The target is an N-acetyltransferase from the Terrabacteria group, possibly a single domain of it.

Target sequence: MNEIIALQKYENEAQLAKELIRGFWLAHGDYVITDEEAAENLAAWTDKGHVFYFILKEEIPIGFVHLGSRGAEVDWIEDLFVLPEYQGNGYGSHAIALVEAR

Starting nanobody, numbered sequentially along the chain: QVQLVESGGGSVQAGGSLRLSCAASGTTSSIKAYGWFRQAPGKEREGVAALQTKGGRTYYADSVKGRFTVSLDNAKNTVYLQMNSLKPEDTALYYCAAALERSPFWDEPRRYDYWGQGTQVTVSA

Backbone model:
Amino acid sequence: MNEIIALQKYENEAQLAKELIRGFWLAHGDYVITDEEAAENLAAWTDKGHVFYFILKEEIPIGFVHLGSRGAEVDWIEDLFVLPEYQGNGYGSHAIALVEAR
Amino acid sequence: QVQLVESGGGSVQAGGSLRLSCAASGTTSSIKAYGWFRQAPGKEREGVAALQTKGGRTYYADSVKGRFTVSLDNAKNTVYLQMNSLKPEDTALYYCAAALERSPFWDEPRRYDYWGQGTQVTVSA
Repeated sequence: MNEIIALQKYENEAQLAKELIRGFWLAHGDYVITDEEAAENLAAWTDKGHVFYFILKEEIPIGFVHLGSRGAEVDWIEDLFVLPEYQGNGYGSHAIALVEAR
Repeated sequence: QVQLVESGGGSVQAGGSLRLSCAASGTTSSIKAYGWFRQAPGKEREGVAALQTKGGRTYYADSVKGRFTVSLDNAKNTVYLQMNSLKPEDTALYYCAAALERSPFWDEPRRYDYWGQGTQVTVSA
């Protein structure tokens, strides 16, 4: 069965993005960051030289990919996160393939 | 631009203590985290400790928890690594690093934008 994964560029969905960022910090940093800390990450990750994409599974947000630049293009994967309940299904690998195909 | 200069390395017997210093200069207000890394001959560079400049949150490798303490003197832009109860396994070249963005992956070298030259720590049995 093929699952449909899509990337959606962040625009103004700050609450959703911050909740995913908080999940990311809990999963990898073993810490629940504050709203202010999440907002600082989101601001840095949507500023010039960075792009934030939601990972959508059939239009449901399940994670994000944060791109930065190592040169002139914003094409370097800095961070990738899939919510724990969606892990182990290949969704992260699919998101990486979509970034590369851009 | 940021420059980092480590000092305080040396030789010590097992059970001893050393305090490493890392003086940061340049655009230090942009630094969001400091990290200490170490590399022994024939081994991969590994994260030892890290500190976030806002809020002071710290992280430690399991092998050094309870023995090492990272701290920051904001007035001097100097980060320290206090190393107590040293073991021969702690022998390595120790590096200071600075990151321009916070990350929960505190122990990944790629997260750090600036690096010092390293200072040698040798612990004899």

All structures and changes in binding described here were computed, and none was measured.

## Trial 1: Lys54Ile and Tyr59Asp

With Lys54Ile and Tyr59Asp in the nanobody's CDR2, the modelled interface deteriorated sharply. Lys54 had formed salt bridges with the target's Glu36 and Glu40, while Tyr59 had only grazed its Trp25 and Gly29. The variant could not be placed reliably. Removing a positive charge and adding a negative one plausibly suited this acidic surface poorly.

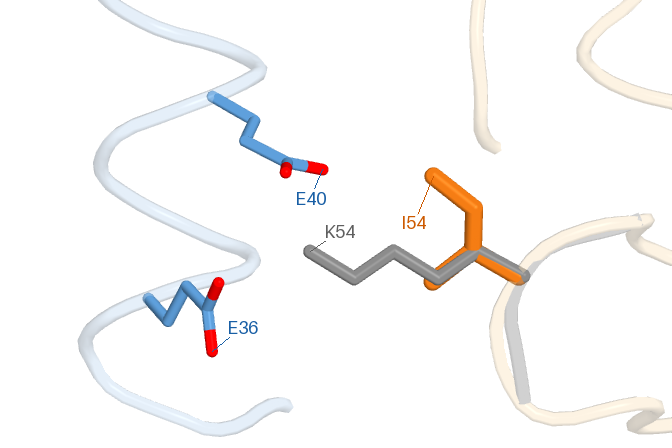
Lys54Ile laid onto the earlier pose near Glu36 and Glu40, with the old side chain gray, the new one orange and target residues blue. In every panel, a dashed line is a polar contact in that particular model; a bond that most other predictions lack is treated as absent in the text.

## Trial 2: Glu101Lys

Glu101Lys, in CDR3, was expected to hurt. The glutamate had lightly touched the target's Trp45, His50 and His66, whereas lysine only brushed His50. Such faint contacts did little to explain the loss.

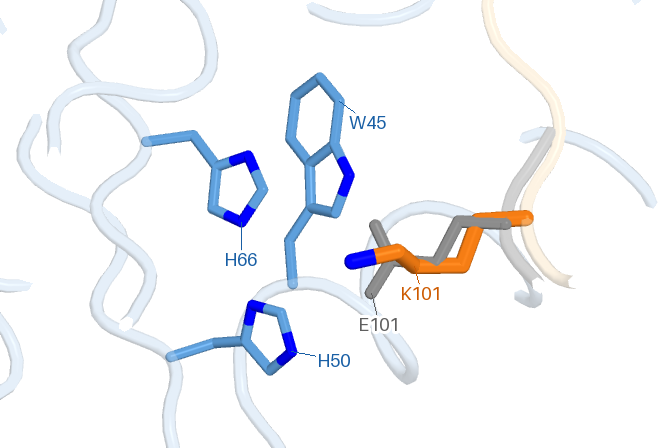
Glu101Lys with the target's Trp45, His50 and His66.

## Trial 3: Ser103Arg, Phe105Asn and Arg110Leu

Combining Ser103Arg, Phe105Asn and Arg110Leu made the modelled interface deteriorate, and no dependable pose emerged. Ser103 had skimmed the target's Trp25, Phe105 had rested against its Phe24 and His28, and Arg110 had paired with its Glu78. Losing the aromatic packing was a plausible cause, but no mutation was isolated.

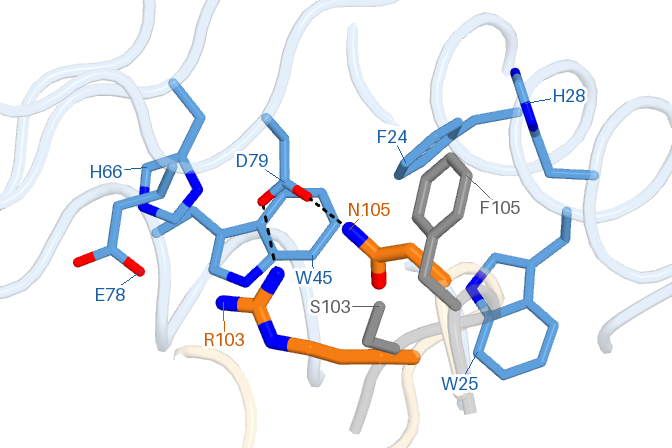
Ser103Arg and Phe105Asn, with target residues including Phe24, Trp25 and His28.

## Trial 4: Arg110Trp

Arg110Trp improved the modelled interface and entered the working design. Arginine had made a salt bridge with the target's Glu78 and a hydrogen bond to its backbone, but had also sat near the target's positively charged Arg70. Tryptophan packed against Glu78 instead. A broad, neutral ring probably suited this patch of mixed charge, even though the binder's Glu101 now lay near the similarly charged Glu78.

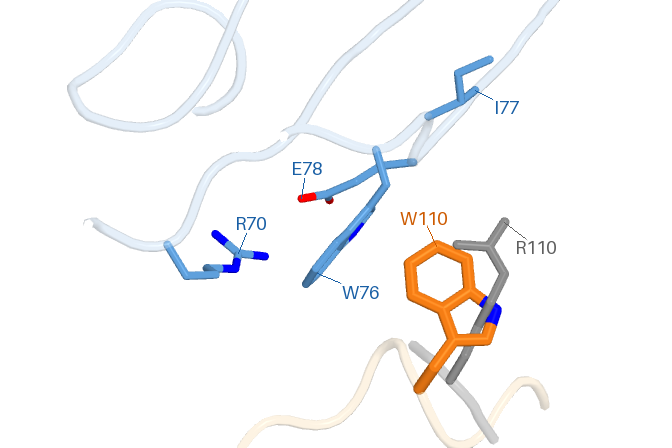
Arg110Trp beside the target's Arg70, Trp76, Ile77 and Glu78.

## Trial 5: Glu101Ser and Ser103Phe

The pair Glu101Ser and Ser103Phe was expected to hurt badly. In the working design, Glu101 hydrogen-bonded to the target's His50, and Ser103 lay at the edge of its Trp25. The variant had no trustworthy pose. Serine may have been too short to reach His50, or phenylalanine too bulky for its place.

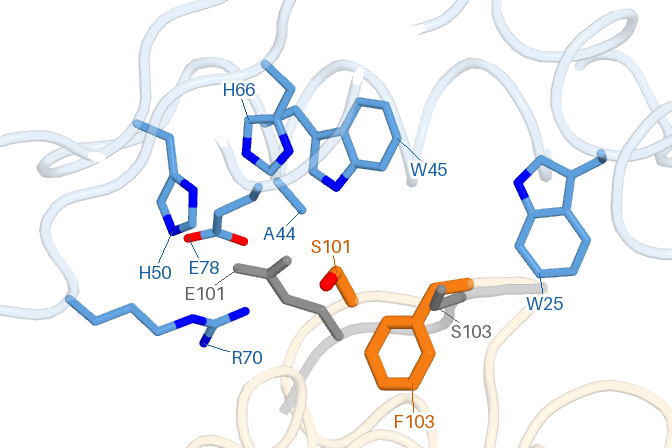
Glu101Ser and Ser103Phe, with target residues including Trp25, Trp45 and His50.

## Trial 6: Tyr59Phe, Glu101Phe and Arg111Tyr

Under Tyr59Phe, Glu101Phe and Arg111Tyr, the modelled interface deteriorated severely, leaving no convincing pose. Tyr59 had made little contact, but Glu101 had bonded to the target's His50, and Arg111 had engaged its Glu78 backbone and formed a salt bridge with its Asp79. Aromatic rings were probably poor substitutes for these charged groups.

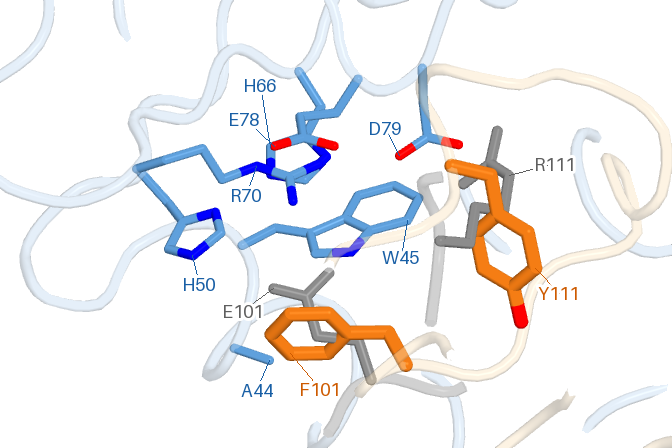
Glu101Phe and Arg111Tyr, with target residues including His50, Glu78 and Asp79.

## Trial 7: Tyr59Trp and Arg102Pro

Tyr59Trp with Arg102Pro improved the modelled interface greatly, and both were carried forward. Where tyrosine had grazed the target's Trp25, Trp59 packed against Trp25 and Tyr31 and hydrogen-bonded to the latter. Pro102 gave up arginine's salt bridge to the target's Glu40 and contact with Glu37, but fitted against Trp25, Glu40 and Asn41.

Nearby, the binder's Lys32 and Lys54 settled against Glu40 and its Gln52 bonded to Glu37, while its Arg57 stopped packing against Tyr31 and its Glu101 lost the bond to His50. A larger ring and a stiffer CDR3 may both have contributed.

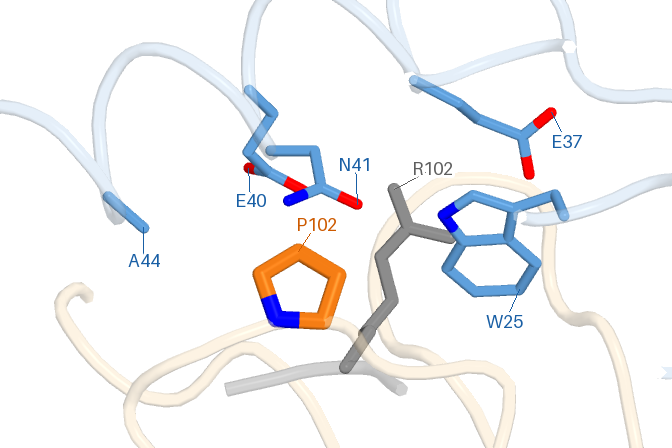
Arg102Pro among the target's Trp25, Glu37, Glu40, Asn41 and Ala44.

## Trial 8: Pro104Val

Pro104Val was expected to hurt a great deal. Proline had nestled among the target's Phe24, Trp25, His28 and Tyr31, and with valine no reliable pose was found. Since valine is also small and nonpolar, proline's ring shape or backbone constraint probably mattered.

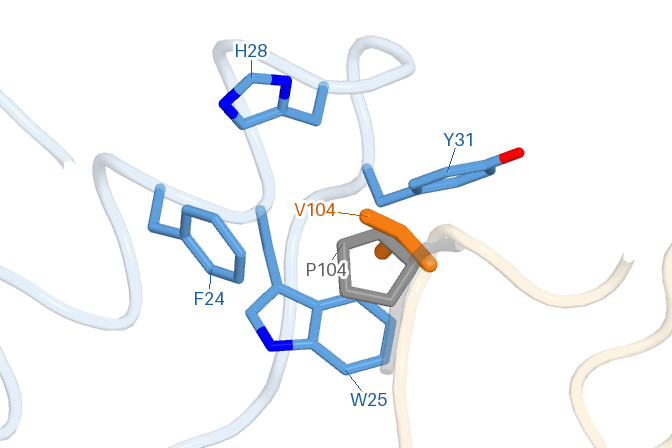
Pro104Val laid onto the earlier pose, with the target's Phe24, Trp25, His28 and Tyr31.

## Trial 9: Glu101Tyr and Trp110Gly

The modelled interface deteriorated markedly with Glu101Tyr and Trp110Gly. Glu101 by now hydrogen-bonded to the target's Trp45 and formed a salt bridge with its Arg70. Tyrosine lost both, though it kept the packing against Ala44 and His50 and bonded to His50. Glycine surrendered tryptophan's packing against the target's Glu78 and only brushed Arg70. Either loss could have been responsible.

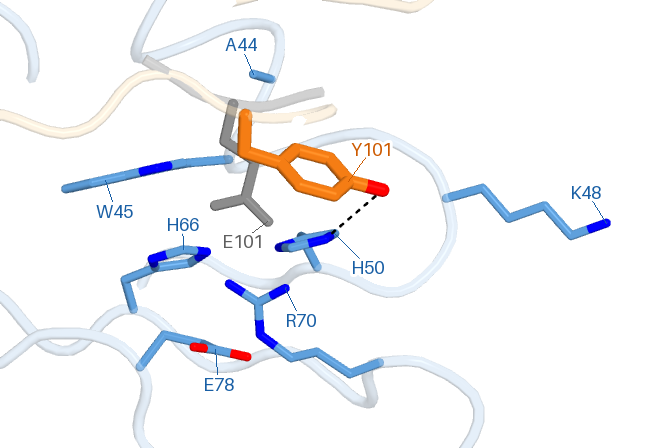
Glu101Tyr, with target residues including Ala44, Trp45, His50 and Arg70.

## Trial 10: Ser103Gln

Ser103Gln was expected to hurt substantially. Both side chains only grazed the target's Trp25, so direct contacts offered no explanation. Elsewhere, the binder's Trp106 displaced its Trp59 as a partner for the target's Tyr31, Gln52 lost its bond to the target's Glu37, and Lys54 gained a salt bridge to Glu40. The longer side chain may have disturbed the loop's seating.

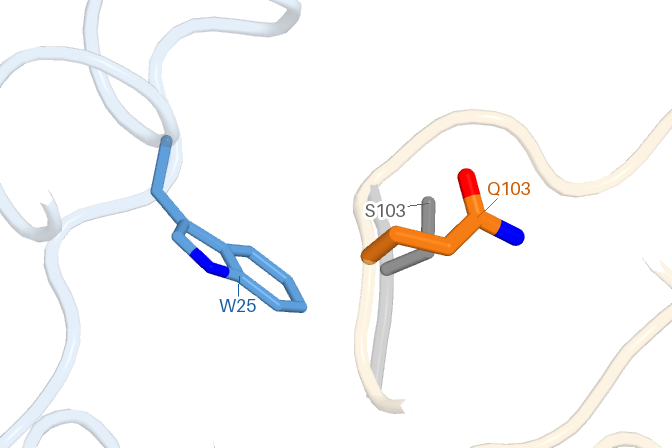
Ser103Gln next to the target's Trp25.

## Trial 11: Gln52Arg, Arg57Leu and Pro109Glu

Together, Gln52Arg, Arg57Leu and Pro109Glu improved the modelled interface, and all joined the working design. Gln52 had simply hydrogen-bonded to the target's Glu37. Arg52 packed against Trp25 and Glu37, bonded to the Glu37 backbone and Asn41, and formed a salt bridge with Glu40. Leu57 traded arginine's links to the target's Val32 backbone and Glu37 for packing against Trp25 and Tyr31. Position 109 made no lasting contact either way.

The binder's Pro102 also gained a backbone hydrogen bond to Asn41, and its Trp106 engaged Trp25 and took over Tyr31 from Trp59. CDR2 now seemed better matched, with charge facing the acidic helix and a nonpolar group facing the aromatics, though individual contributions were not resolved.

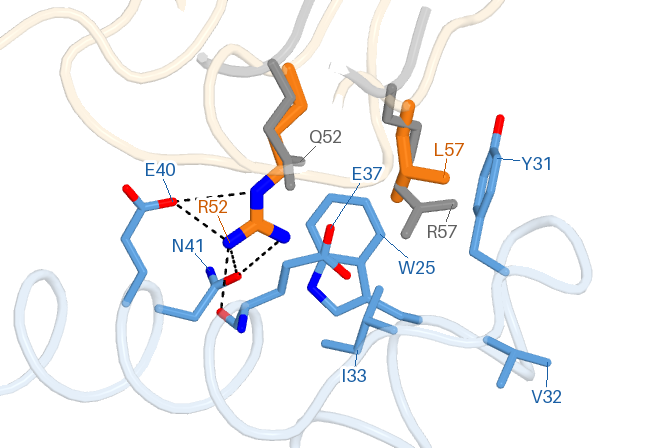
Gln52Arg and Arg57Leu, with target residues including Trp25, Tyr31, Glu37, Glu40 and Asn41.

## Trial 12: Arg111Trp

Arg111Trp caused the modelled interface to deteriorate steeply. Arginine had formed a salt bridge with the target's Asp79 and hydrogen bonds with Arg70 and the Glu78 backbone. Tryptophan merely lay against Glu78 and Asp79, and the binder's Glu101 stopped packing against the target's His50. Packing apparently could not replace charge pairing here.

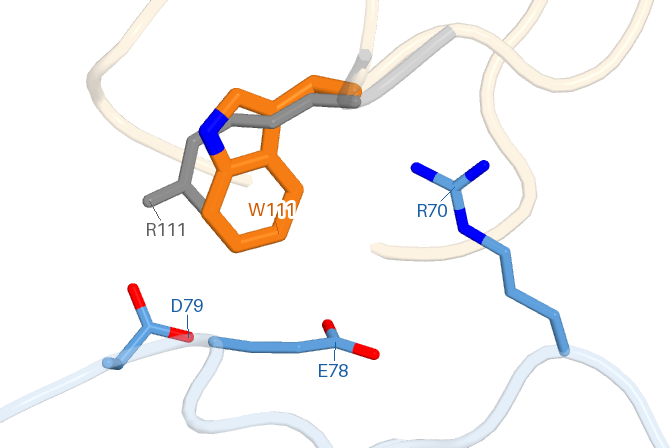
Arg111Trp with the target's Arg70, Glu78 and Asp79.

## Trial 13: Arg52Ile and Pro102Ser

Arg52Ile and Pro102Ser together were expected to hurt heavily, and the variant could not be positioned with confidence. Both original residues had contacted the target's Trp25, Glu40 and Asn41. Isoleucine could not supply arginine's polar bonds, and serine lacked proline's ring, so either may have undone this shared site.

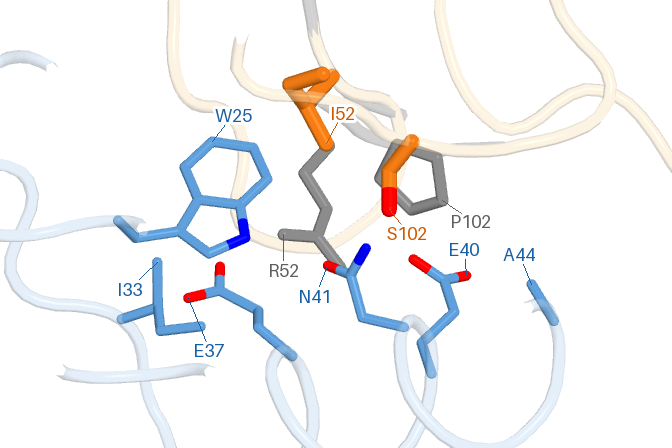
Arg52Ile and Pro102Ser laid onto the earlier pose, with target residues including Trp25, Glu37, Glu40 and Asn41.

## Trial 14: Leu57Asn

With Leu57Asn, the modelled interface deteriorated. Asparagine still touched the target's Tyr31 but lost leucine's packing against Trp25. The binder's Thr58 gained a backbone hydrogen bond to Tyr31, while its Glu101 and Pro102 lost contacts with the target's Trp45 and Glu40, respectively. A small polar side chain probably covered this surface too poorly.

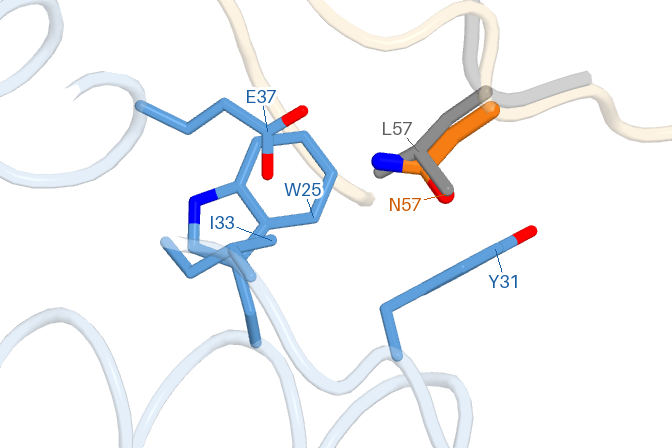
Leu57Asn near the target's Trp25, Tyr31, Ile33 and Glu37.

## Trial 15: Leu57Tyr

Leu57Tyr left the modelled interface essentially unchanged and was not kept. Tyrosine also lost the target's Trp25, but packed against Tyr31, Ile33 and Glu37 and hydrogen-bonded to Glu37. The binder's Thr58 gained a bond to Tyr31, while its Pro104 and Trp106 let go of that ring. Gains and losses appeared to cancel.

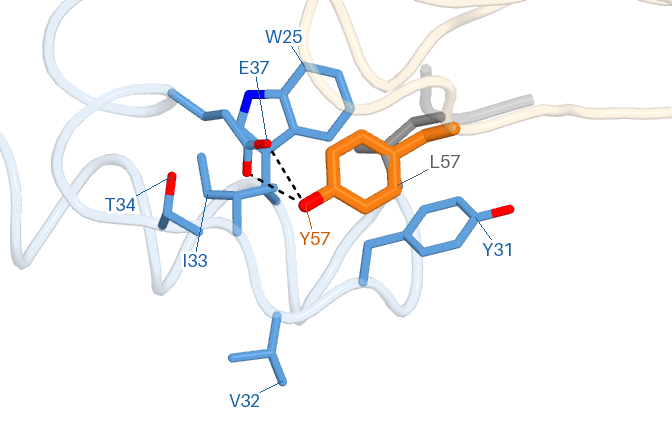
Leu57Tyr, with target residues including Trp25, Tyr31, Ile33 and Glu37.

## Trial 16: Trp59Phe and Pro104Lys

The combination of Trp59Phe and Pro104Lys was expected to hurt severely. Trp59 had by then only skimmed the target's Tyr31, whereas Pro104 had sat in the middle of its aromatic cluster. Neither replacement held a steady contact, and the binder's Pro102, Phe105 and Trp106 lost packing too. Given the result with valine, losing proline was the likelier cause.

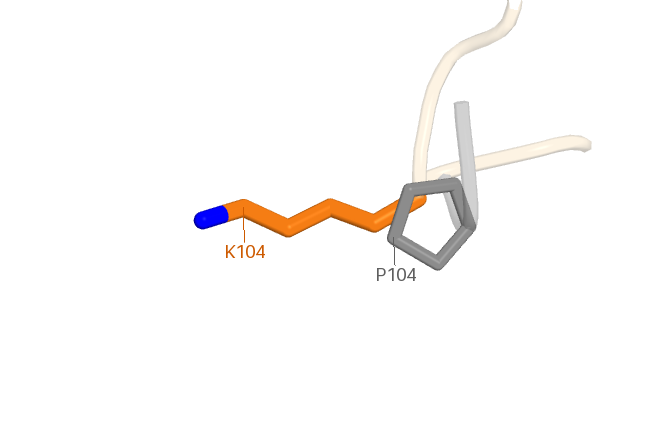
Pro104Lys with the old binder laid onto the new pose, where no target residue is close enough to be drawn.

## The resulting design

The best design was the one from trial 11, carrying Gln52Arg, Arg57Leu, Tyr59Trp, Arg102Pro, Pro109Glu and Arg110Trp. Its modelled interface was confidently placed and greatly improved over the start.

Final sequence: QVQLVESGGGSVQAGGSLRLSCAASGTTSSIKAYGWFRQAPGKEREGVAALRTKGGLTWYADSVKGRFTVSLDNAKNTVYLQMNSLKPEDTALYYCAAALEPSPFWDEEWRYDYWGQGTQVTVSA

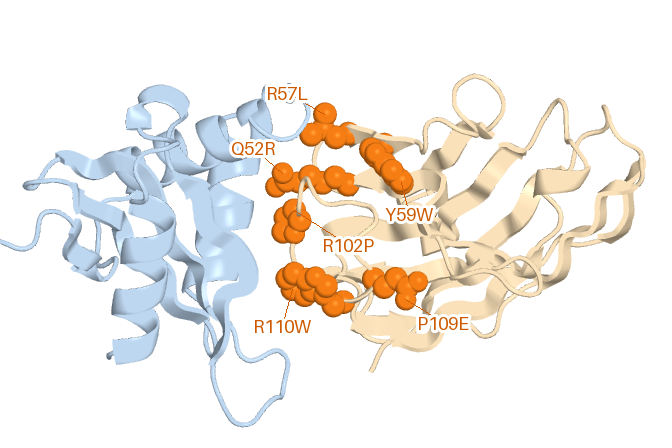
The whole final complex, with the target pale blue, the binder pale orange and the side chains that differ from the start as orange spheres.

## What this target wants

Against the target's aromatic cluster of Phe24, Trp25, His28 and Tyr31, the predictions favored rings and nonpolar side chains: Pro104, Phe105 and Trp106 in the binder, with leucine or tyrosine at 57. Along the target's helix bearing Glu37, Glu40 and Asn41, they favored the binder's positively charged Arg52, Lys32 and Lys54 beside a compact Pro102, although these preferences were not tested singly.

Around the target's Arg70, Glu78 and Asp79, the favored binder arrangement was neutral Trp110 for packing, Arg111 for pairing with Asp79, and Glu101 for pairing with Arg70 and bonding to Trp45. The predictions argued against replacing Pro104, enlarging Ser103, putting a small polar residue at 57, or giving up the charge of Glu101 or Arg111.